The target was the carrier domain of the nonribosomal peptide synthetase BenY from Aspergillus terreus. Its site was a largely helical surface of hydrophobic side chains flanked by arginines.

Target sequence: TLETESEKILAQIWADLLHLDVGTLGPEDDILALGADSITAMRAVAMARIRGLGLTVSDIFATPTLAEMAQSARVVP

Starting 85-residue minibinder: MDEVEVYFKNDIGLEETAERIVSKFKEKFGDRLEKEVVVEPDVVLAKLTVGKTIFFLIFYGEETLVVLQAPSNAIEPEIVEILRQ

Modelled complex:
């Protein structure tokens, strides 16, 4: 089953951070290959938490595709 | 990775809160600490490196929420108390 809401949230976050059009991102895109680094990952963690998603910098580097990252994320208050 | 979350209520803003906490890390680790701090309007990001250990600190929100992400064996009680300031 699709994690479509989490994937959509993360796709928009990474599009903003990497200066990409969100329409160009798919679930198998690897954000590290697209230019993310540890500082960009920290920004993504902050932006995700504001939108109710918890993930770690470690998870981002371990599962850098949007689909896998969405599966790693957890809902936070 | 273990994660510690602390609410920090003060009126001095994200940058000053981050500066205080980073300063306490500097006090604890001394010259071993390498820091990279990025300040943005709504967030402060601090990557603190001590040897092979990296502490990721993220400061955000109107009540200055602090999120620390670091290896579980690096999150000692003294580190938690720094965040609870």
């Amino acid at each position: 089953t699709l994690e479509t809401e989490s994937e959509k949230i993360l796709a928009q976050i990474w599009a903003d951070l990497l200066h990409l059009d969100v329409g160009t991102l798919g679930p198998e895109d690897d954000i590290l290959a697209l230019g993310a680094d540890s500082i960009t990952a920290m920004r993504a963690v902050a932006m995700a938490r504001i939108r109710g998603l918890g993930l770690t910098v470690s998870d981002i580097f371990a599962t850098p595709t949007l689909a896998e990252m969405a599966q790693s994320a957890r809902v936070v208050p | 990775m273990d994660e510690v979350e602390v609410y920090f209520k003060n009126d001095i803003g994200l940058e000053e809160t981050a500066e205080r906490i980073v300063s306490k890390f500097k006090e604890k680790f001394g010259d071993r600490l390498e820091k990279e701090v990025v300040v943005e309007p709504d967030v402060v990001l601090a990557k603190l490196t001590v040897g092979k250990t990296i502490f990721f600190l993220i400061f955000y929100g109107e009540e200055t929420l602090v999120v620390l992400q670091a290896p579980s064996n690096a999150i000692e009680p003294e580190i938690v108390e720094i965040l609870r300031q």

All structures and effects on binding came from computation, and none was measured.

In the starting model, binder Leu45, Phe56, Ile58 and Tyr60 covered the surface around target Met42, Val45, Ala46, Ile50 and Val57. Binder Glu40 and Glu5 formed salt bridges with target Arg43 and Arg49, respectively. Each trial mutated the best binder so far, termed the baseline, and only improvements were carried forward.

In trial 1, when leucine 45 was changed to isoleucine, predicted recognition of the target deteriorated sharply. This strand 3 residue still met target Met42 and Arg43 and added Ala46. However, binder Lys47 lost its hydrogen bond to target Ser38, and binder Ile58 left target Met42. Branching nearer the backbone may have shifted the fit in this background.

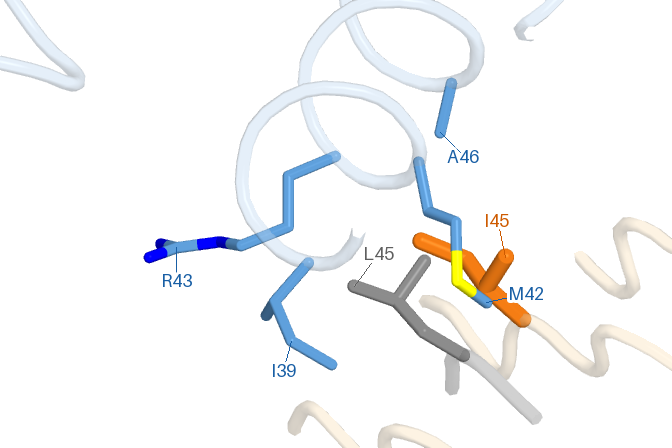
Leucine 45 to isoleucine, with the old side chain gray, the new one orange and target Ile39, Met42, Arg43 and Ala46 blue. Each close-up shows one of several predicted models, with close polar atoms joined by dashes; the discussion ignores those that don't recur across predictions.

In trial 2, glutamate 40 to glycine pushed computed binding far downward. Glycine removed the strand 2 carboxylate that had paired with target Arg43, and the complex could not be modelled reliably. Both the lost charge and a more flexible strand may have contributed.

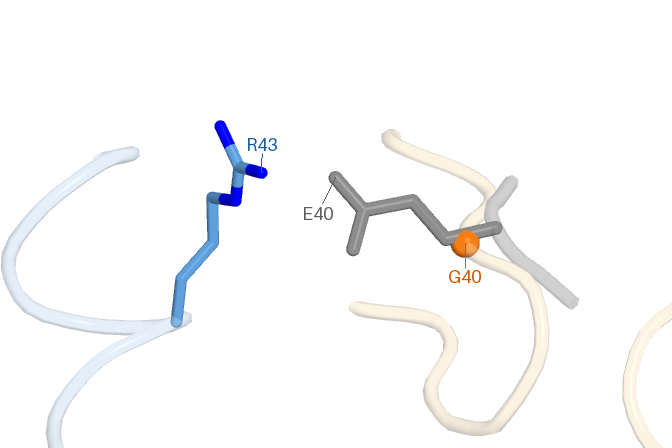
Glutamate 40 to glycine, overlaid on the baseline pose beside target Arg43.

Carrying alanine 46 to proline and tyrosine 60 to tryptophan, the trial 3 binder formed a much weaker predicted interaction than the baseline. Binder Ala46 had grazed target Met42, while Tyr60 on strand 4 had rested against target Arg49 and Ile50. The new placement was uncertain. Proline can disrupt a strand and tryptophan needs more room, but their effects were not separated.

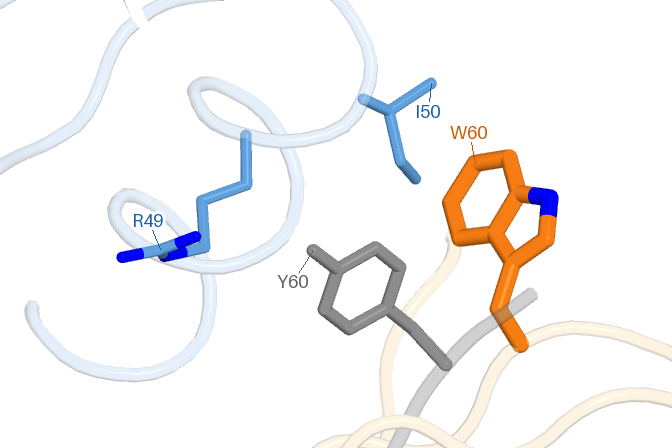
Tyrosine 60 to tryptophan, overlaid on the baseline pose beside target Arg49 and Ile50.

When trial 4 introduced tyrosine 60 to alanine and glutamine 69 to methionine, modelled recognition fell steeply. Alanine removed the ring beside target Arg49, and methionine could not reproduce the hydrogen bonds from strand 5 to the backbone of target Leu55 and Val57. No dependable arrangement emerged, and either loss could have been responsible.

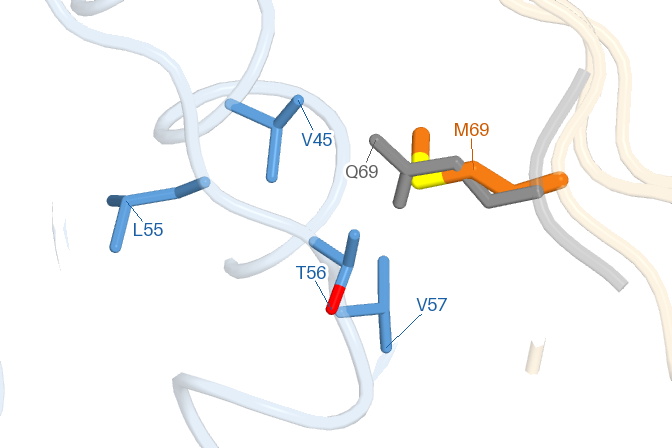
Glutamine 69 to methionine, with target Val45, Leu55, Thr56 and Val57.

In trial 5, leucine 45 to phenylalanine with isoleucine 58 to lysine drove predicted binding far lower. Both original side chains had touched target Met42, and Ile58 had also reached target Val45 and Ala46. The new contacts were unresolved, although added bulk or a buried charge could have spoiled this hydrophobic patch.

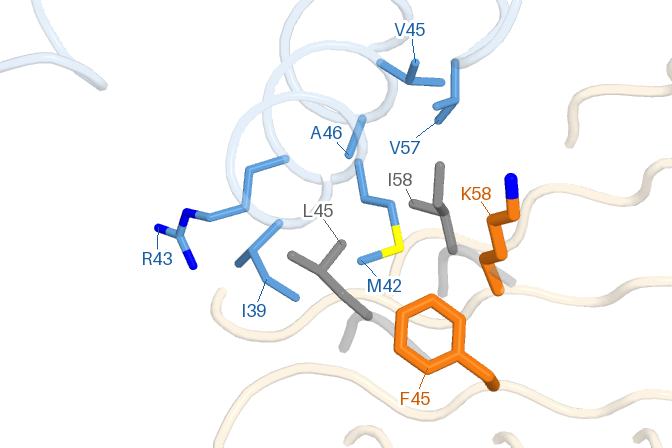
Leucine 45 to phenylalanine and isoleucine 58 to lysine, with target Met42, Arg43, Val45 and Ala46.

With leucine 57 to tyrosine, the trial 6 binder was predicted to interact much more weakly than the baseline. Leucine on strand 4 had only brushed target Met42, whereas tyrosine lay against target Met42 and Val45, and binder Lys47 also reached that methionine. These gains were apparently outweighed as binder Ile58 left target Ala46, Tyr60 left target Ile50, and Gln69 lost its hydrogen bond to target Val57.

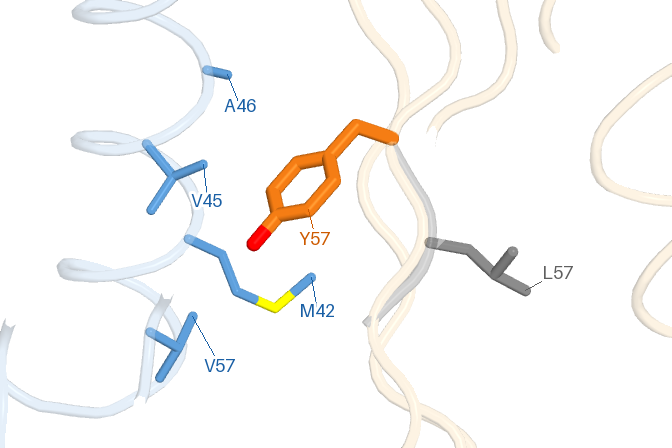
Leucine 57 to tyrosine, with the old binder overlaid on the new pose near target Met42, Val45, Ala46 and Val57.

When trial 7 combined glutamate 5 to phenylalanine with leucine 45 to glutamate, computed recognition worsened greatly. The former removed the strand 1 salt bridge to target Arg49, and the latter put a charge where leucine had covered target Met42. Either might explain why the binder could not be placed with confidence.

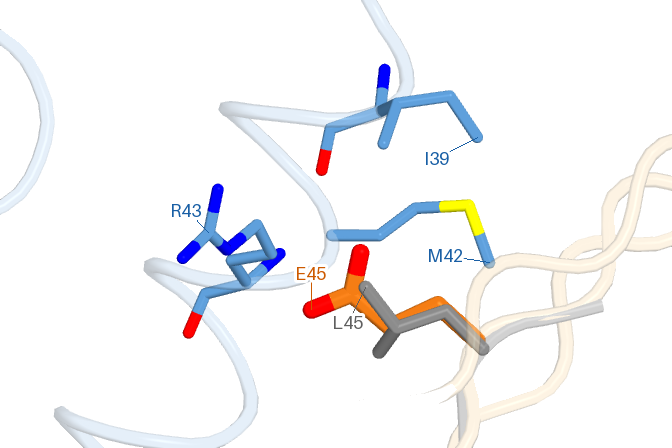
Leucine 45 to glutamate, overlaid on the baseline pose beside target Ile39, Met42 and Arg43.

In trial 8, glutamate 5 to leucine with glutamate 40 to aspartate sent expected binding sharply downward. The glutamates had paired with target Arg49 and Arg43, respectively. Leucine has no charge and aspartate has a shorter reach, so both pairings may have suffered, though the model was too uncertain to show this.

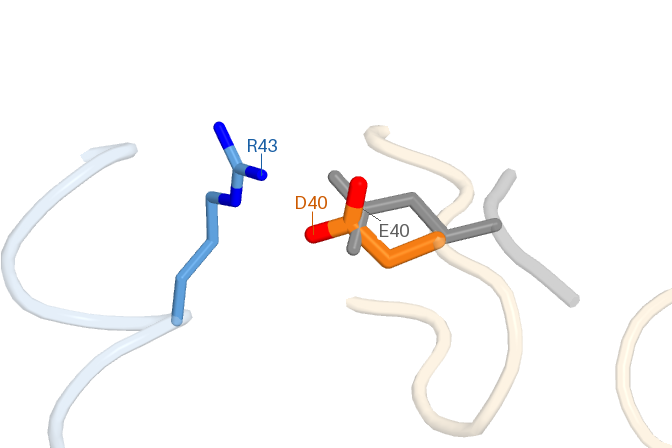
Glutamate 40 to aspartate, overlaid on the baseline pose beside target Arg43.

Carrying leucine 45 to isoleucine and valine 67 to glutamate, the trial 9 binder formed a stronger predicted interaction and became the baseline. Ile45 retained contact with target Met42 and Arg43. On strand 5, Val67 had leaned on target Arg49, whereas Glu67 only skirted target Val45, Arg49 and Leu55. Binder Glu5 exchanged its salt bridge for contact with target Thr56, Lys47 gained target Ile39 as Val38 lost it, and Ile58 left target Met42. Because Ile45 alone had been unfavorable, the gain pointed to Glu67, at least in this pairing. Its charge may have suited target Arg49 nearby, but the contacts gave no clear explanation.

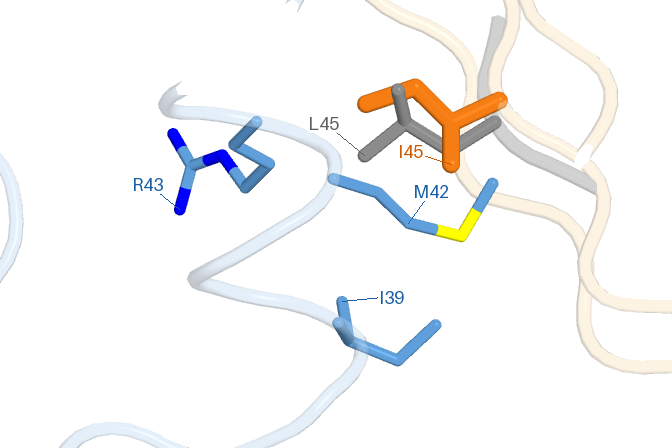
Leucine 45 to isoleucine, with target Ile39, Met42 and Arg43.

When glutamate 3 to aspartate and glutamate 67 to tyrosine were made in trial 10, predicted recognition declined severely. Glu3 on strand 1 had contacted target Ser58, and Glu67 had lain near target Arg49. The new geometry was unreliable, and the shorter acid could not be judged apart from the bulky, neutral ring.

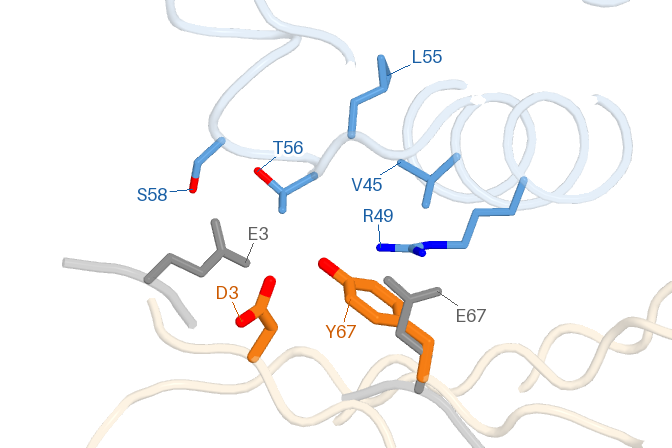
Glutamate 3 to aspartate and glutamate 67 to tyrosine, with target Arg49, Leu55, Thr56 and Ser58.

In trial 11, phenylalanine 56 to leucine with leucine 57 to isoleucine lowered modelled binding greatly. On strand 4, Phe56 had spanned target Met42 and Val57, while its neighbor made only marginal contact. Loss of the broad aromatic surface was a plausible cause, but it was not isolated and no trustworthy pose resulted.

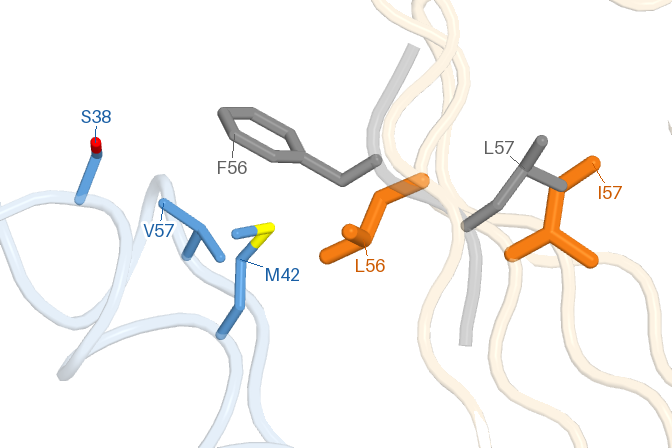
Phenylalanine 56 to leucine and leucine 57 to isoleucine, with target Ser38, Met42 and Val57.

Bearing glutamate 36 to glutamine and leucine 65 to methionine, the trial 12 binder had a far weaker computed interaction than the baseline. Glu36 on strand 2 had lain against target Ile39, and Leu65 on strand 5 had scarcely reached target Arg49. These contacts did not explain why such mild mutations left the complex poorly defined.

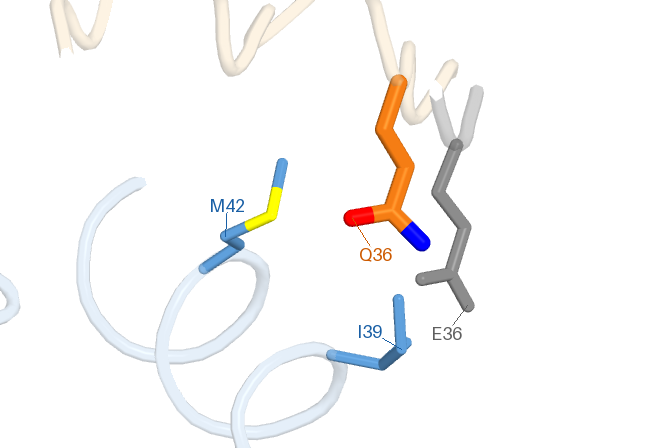
Glutamate 36 to glutamine, with target Ile39 and Met42.

When valine 38 was changed to alanine in trial 13, predicted recognition deteriorated. This strand 2 residue traded a glancing contact with target Ile39 for one with target Arg43, and binder Lys47 lost touch with target Ile39. Valine may therefore have supported the neighboring packing.

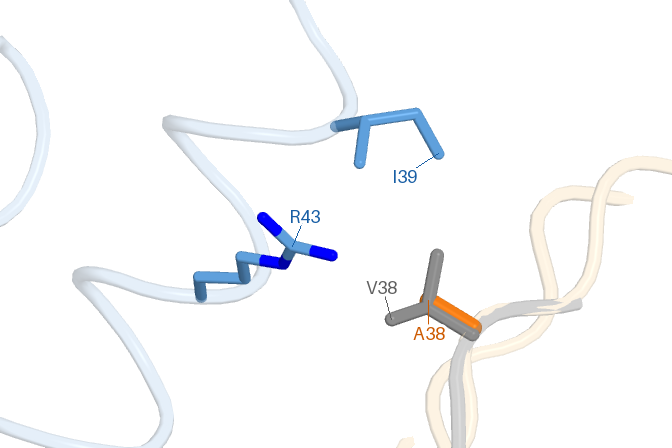
Valine 38 to alanine, with target Ile39 and Arg43.

In trial 14, glutamate 5 to histidine with glutamate 40 to methionine pushed expected binding far downward. Glu5 had touched target Thr56 and Glu40 had paired with target Arg43, but their replacements could not be located reliably. Loss of the salt bridge was consistent with trial 2, although histidine may also have contributed.

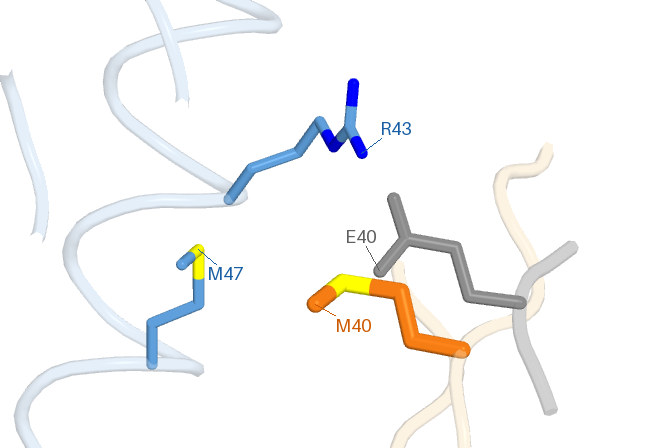
Glutamate 40 to methionine, with target Arg43 and Met47.

Carrying glutamate 40 to aspartate and lysine 47 to glutamate, the trial 15 binder formed a much weaker modelled interaction than the baseline. Lys47 on strand 3 had hydrogen-bonded to target Ser38 and lain along target Ile39. Reversing its charge, shortening the partner of target Arg43, or both could account for the lack of a credible pose.

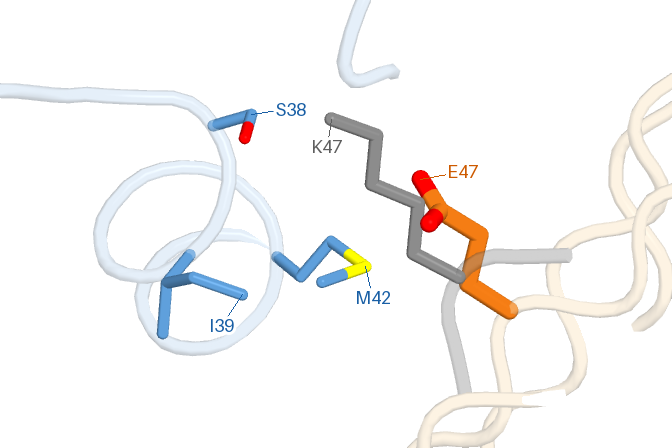
Lysine 47 to glutamate, with target Ser38, Ile39 and Met42.

When trial 16 changed glutamate 67 to isoleucine, computed recognition declined. Isoleucine sat more closely against target Arg49, which also gained salt bridges from binder Glu3 and Glu5. Those glutamates left target Ser58 and Thr56, and binder Lys47 lost packing against target Ser38. As with valine, closer hydrophobic contact at position 67 seemed less useful than a nearby negative charge.

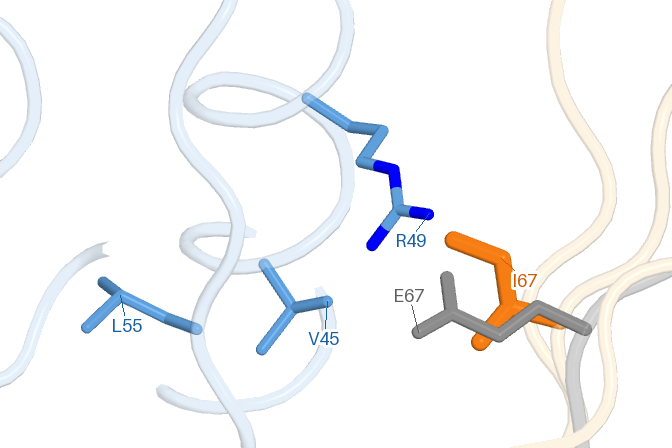
Glutamate 67 to isoleucine, with target Val45, Arg49 and Leu55.

In trial 17, isoleucine 45 to lysine with isoleucine 58 to leucine cut predicted binding sharply. Ile45 had covered target Met42 and Arg43, and Ile58 had met target Val45. Lysine may have been repelled by the arginine, or leucine may have fitted poorly, but the uncertain model distinguished neither possibility.

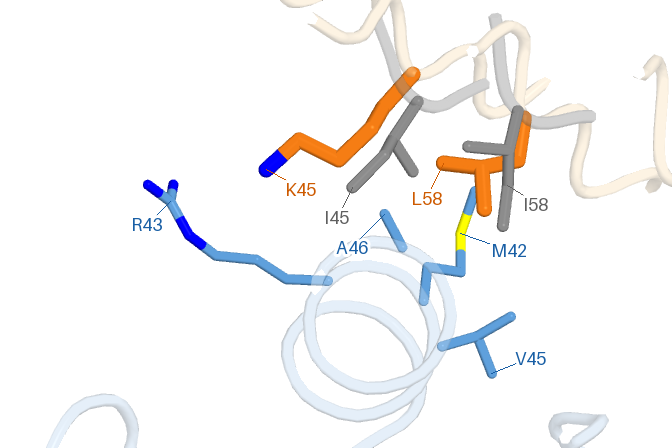
Isoleucine 45 to lysine and isoleucine 58 to leucine, with target Met42, Arg43, Val45 and Ala46.

With glutamine 69 to glutamate, the trial 18 binder formed a far stronger predicted interaction and became the baseline. Glutamine had hydrogen-bonded to the backbone of target Leu55 and Val57. Glutamate instead engaged the backbone of target Val57 and Ser58, as well as the serine side chain, while staying against target Thr56. A carboxylate accepts hydrogen bonds through both oxygens, which probably suited these backbone amides and the hydroxyl. Binder Glu5 and Glu63 also gained salt bridges to target Arg49, and Ile58 regained target Met42.

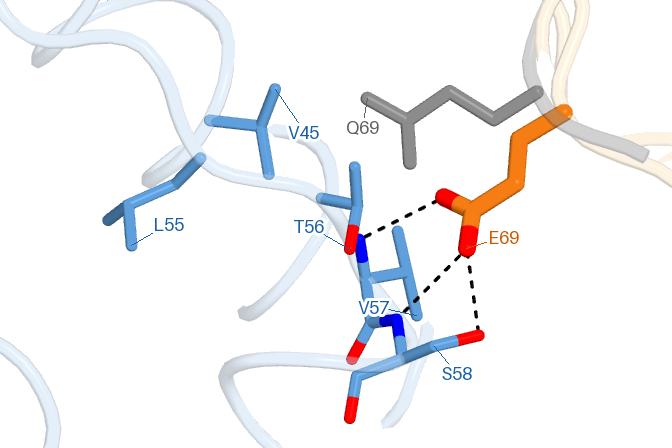
Glutamine 69 to glutamate, with target Leu55, Thr56, Val57 and Ser58.

When tyrosine 60 was changed to arginine in trial 19, expected recognition deteriorated greatly. The ring had rested on target Ala46 and Arg49, and the variant had no reliable placement. Arginine probably sacrificed that packing while bringing like charges together.

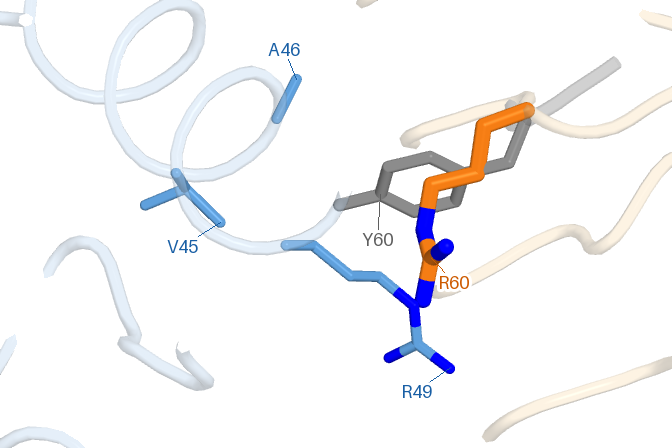
Tyrosine 60 to arginine, overlaid on the baseline pose beside target Val45, Ala46 and Arg49.

The best design came from trial 18 and was predicted to bind far better than the start. It carried leucine 45 to isoleucine, valine 67 to glutamate and glutamine 69 to glutamate.

Final sequence: MDEVEVYFKNDIGLEETAERIVSKFKEKFGDRLEKEVVVEPDVVIAKLTVGKTIFFLIFYGEETLVELEAPSNAIEPEIVEILRQ

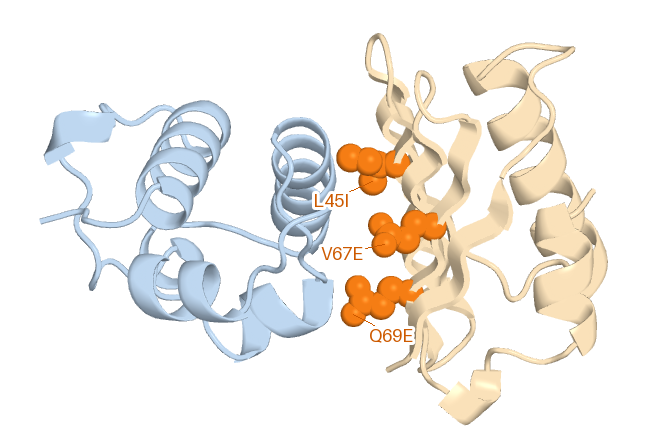
The final complex, with the target pale blue, the binder pale orange and side chains differing from the start as orange spheres.

Overall, the predictions favored a hydrophobic center with an acidic rim. Aliphatic side chains at binder positions 45 and 58 and aromatic rings at 56 and 60 covered target Met42, Val45, Ala46 and Val57. Around them, binder Glu40 paired with target Arg43, Glu5 and Glu63 paired with target Arg49, and binder Glu67 lay close by. Binder Lys47 hydrogen-bonded to target Ser38. The clearest single gain came from a carboxylate at binder position 69, facing the backbone of target Val57 and Ser58.

The predictions disfavored removing the acid at binder position 40, shrinking Val38, or placing tyrosine at 57 or arginine at 60. Variants with charges at 45 or 58 also fared poorly, although each carried another mutation. Isoleucine at 45 was favored only alongside Glu67, and added contacts were no guarantee of better predicted binding when existing ones were displaced.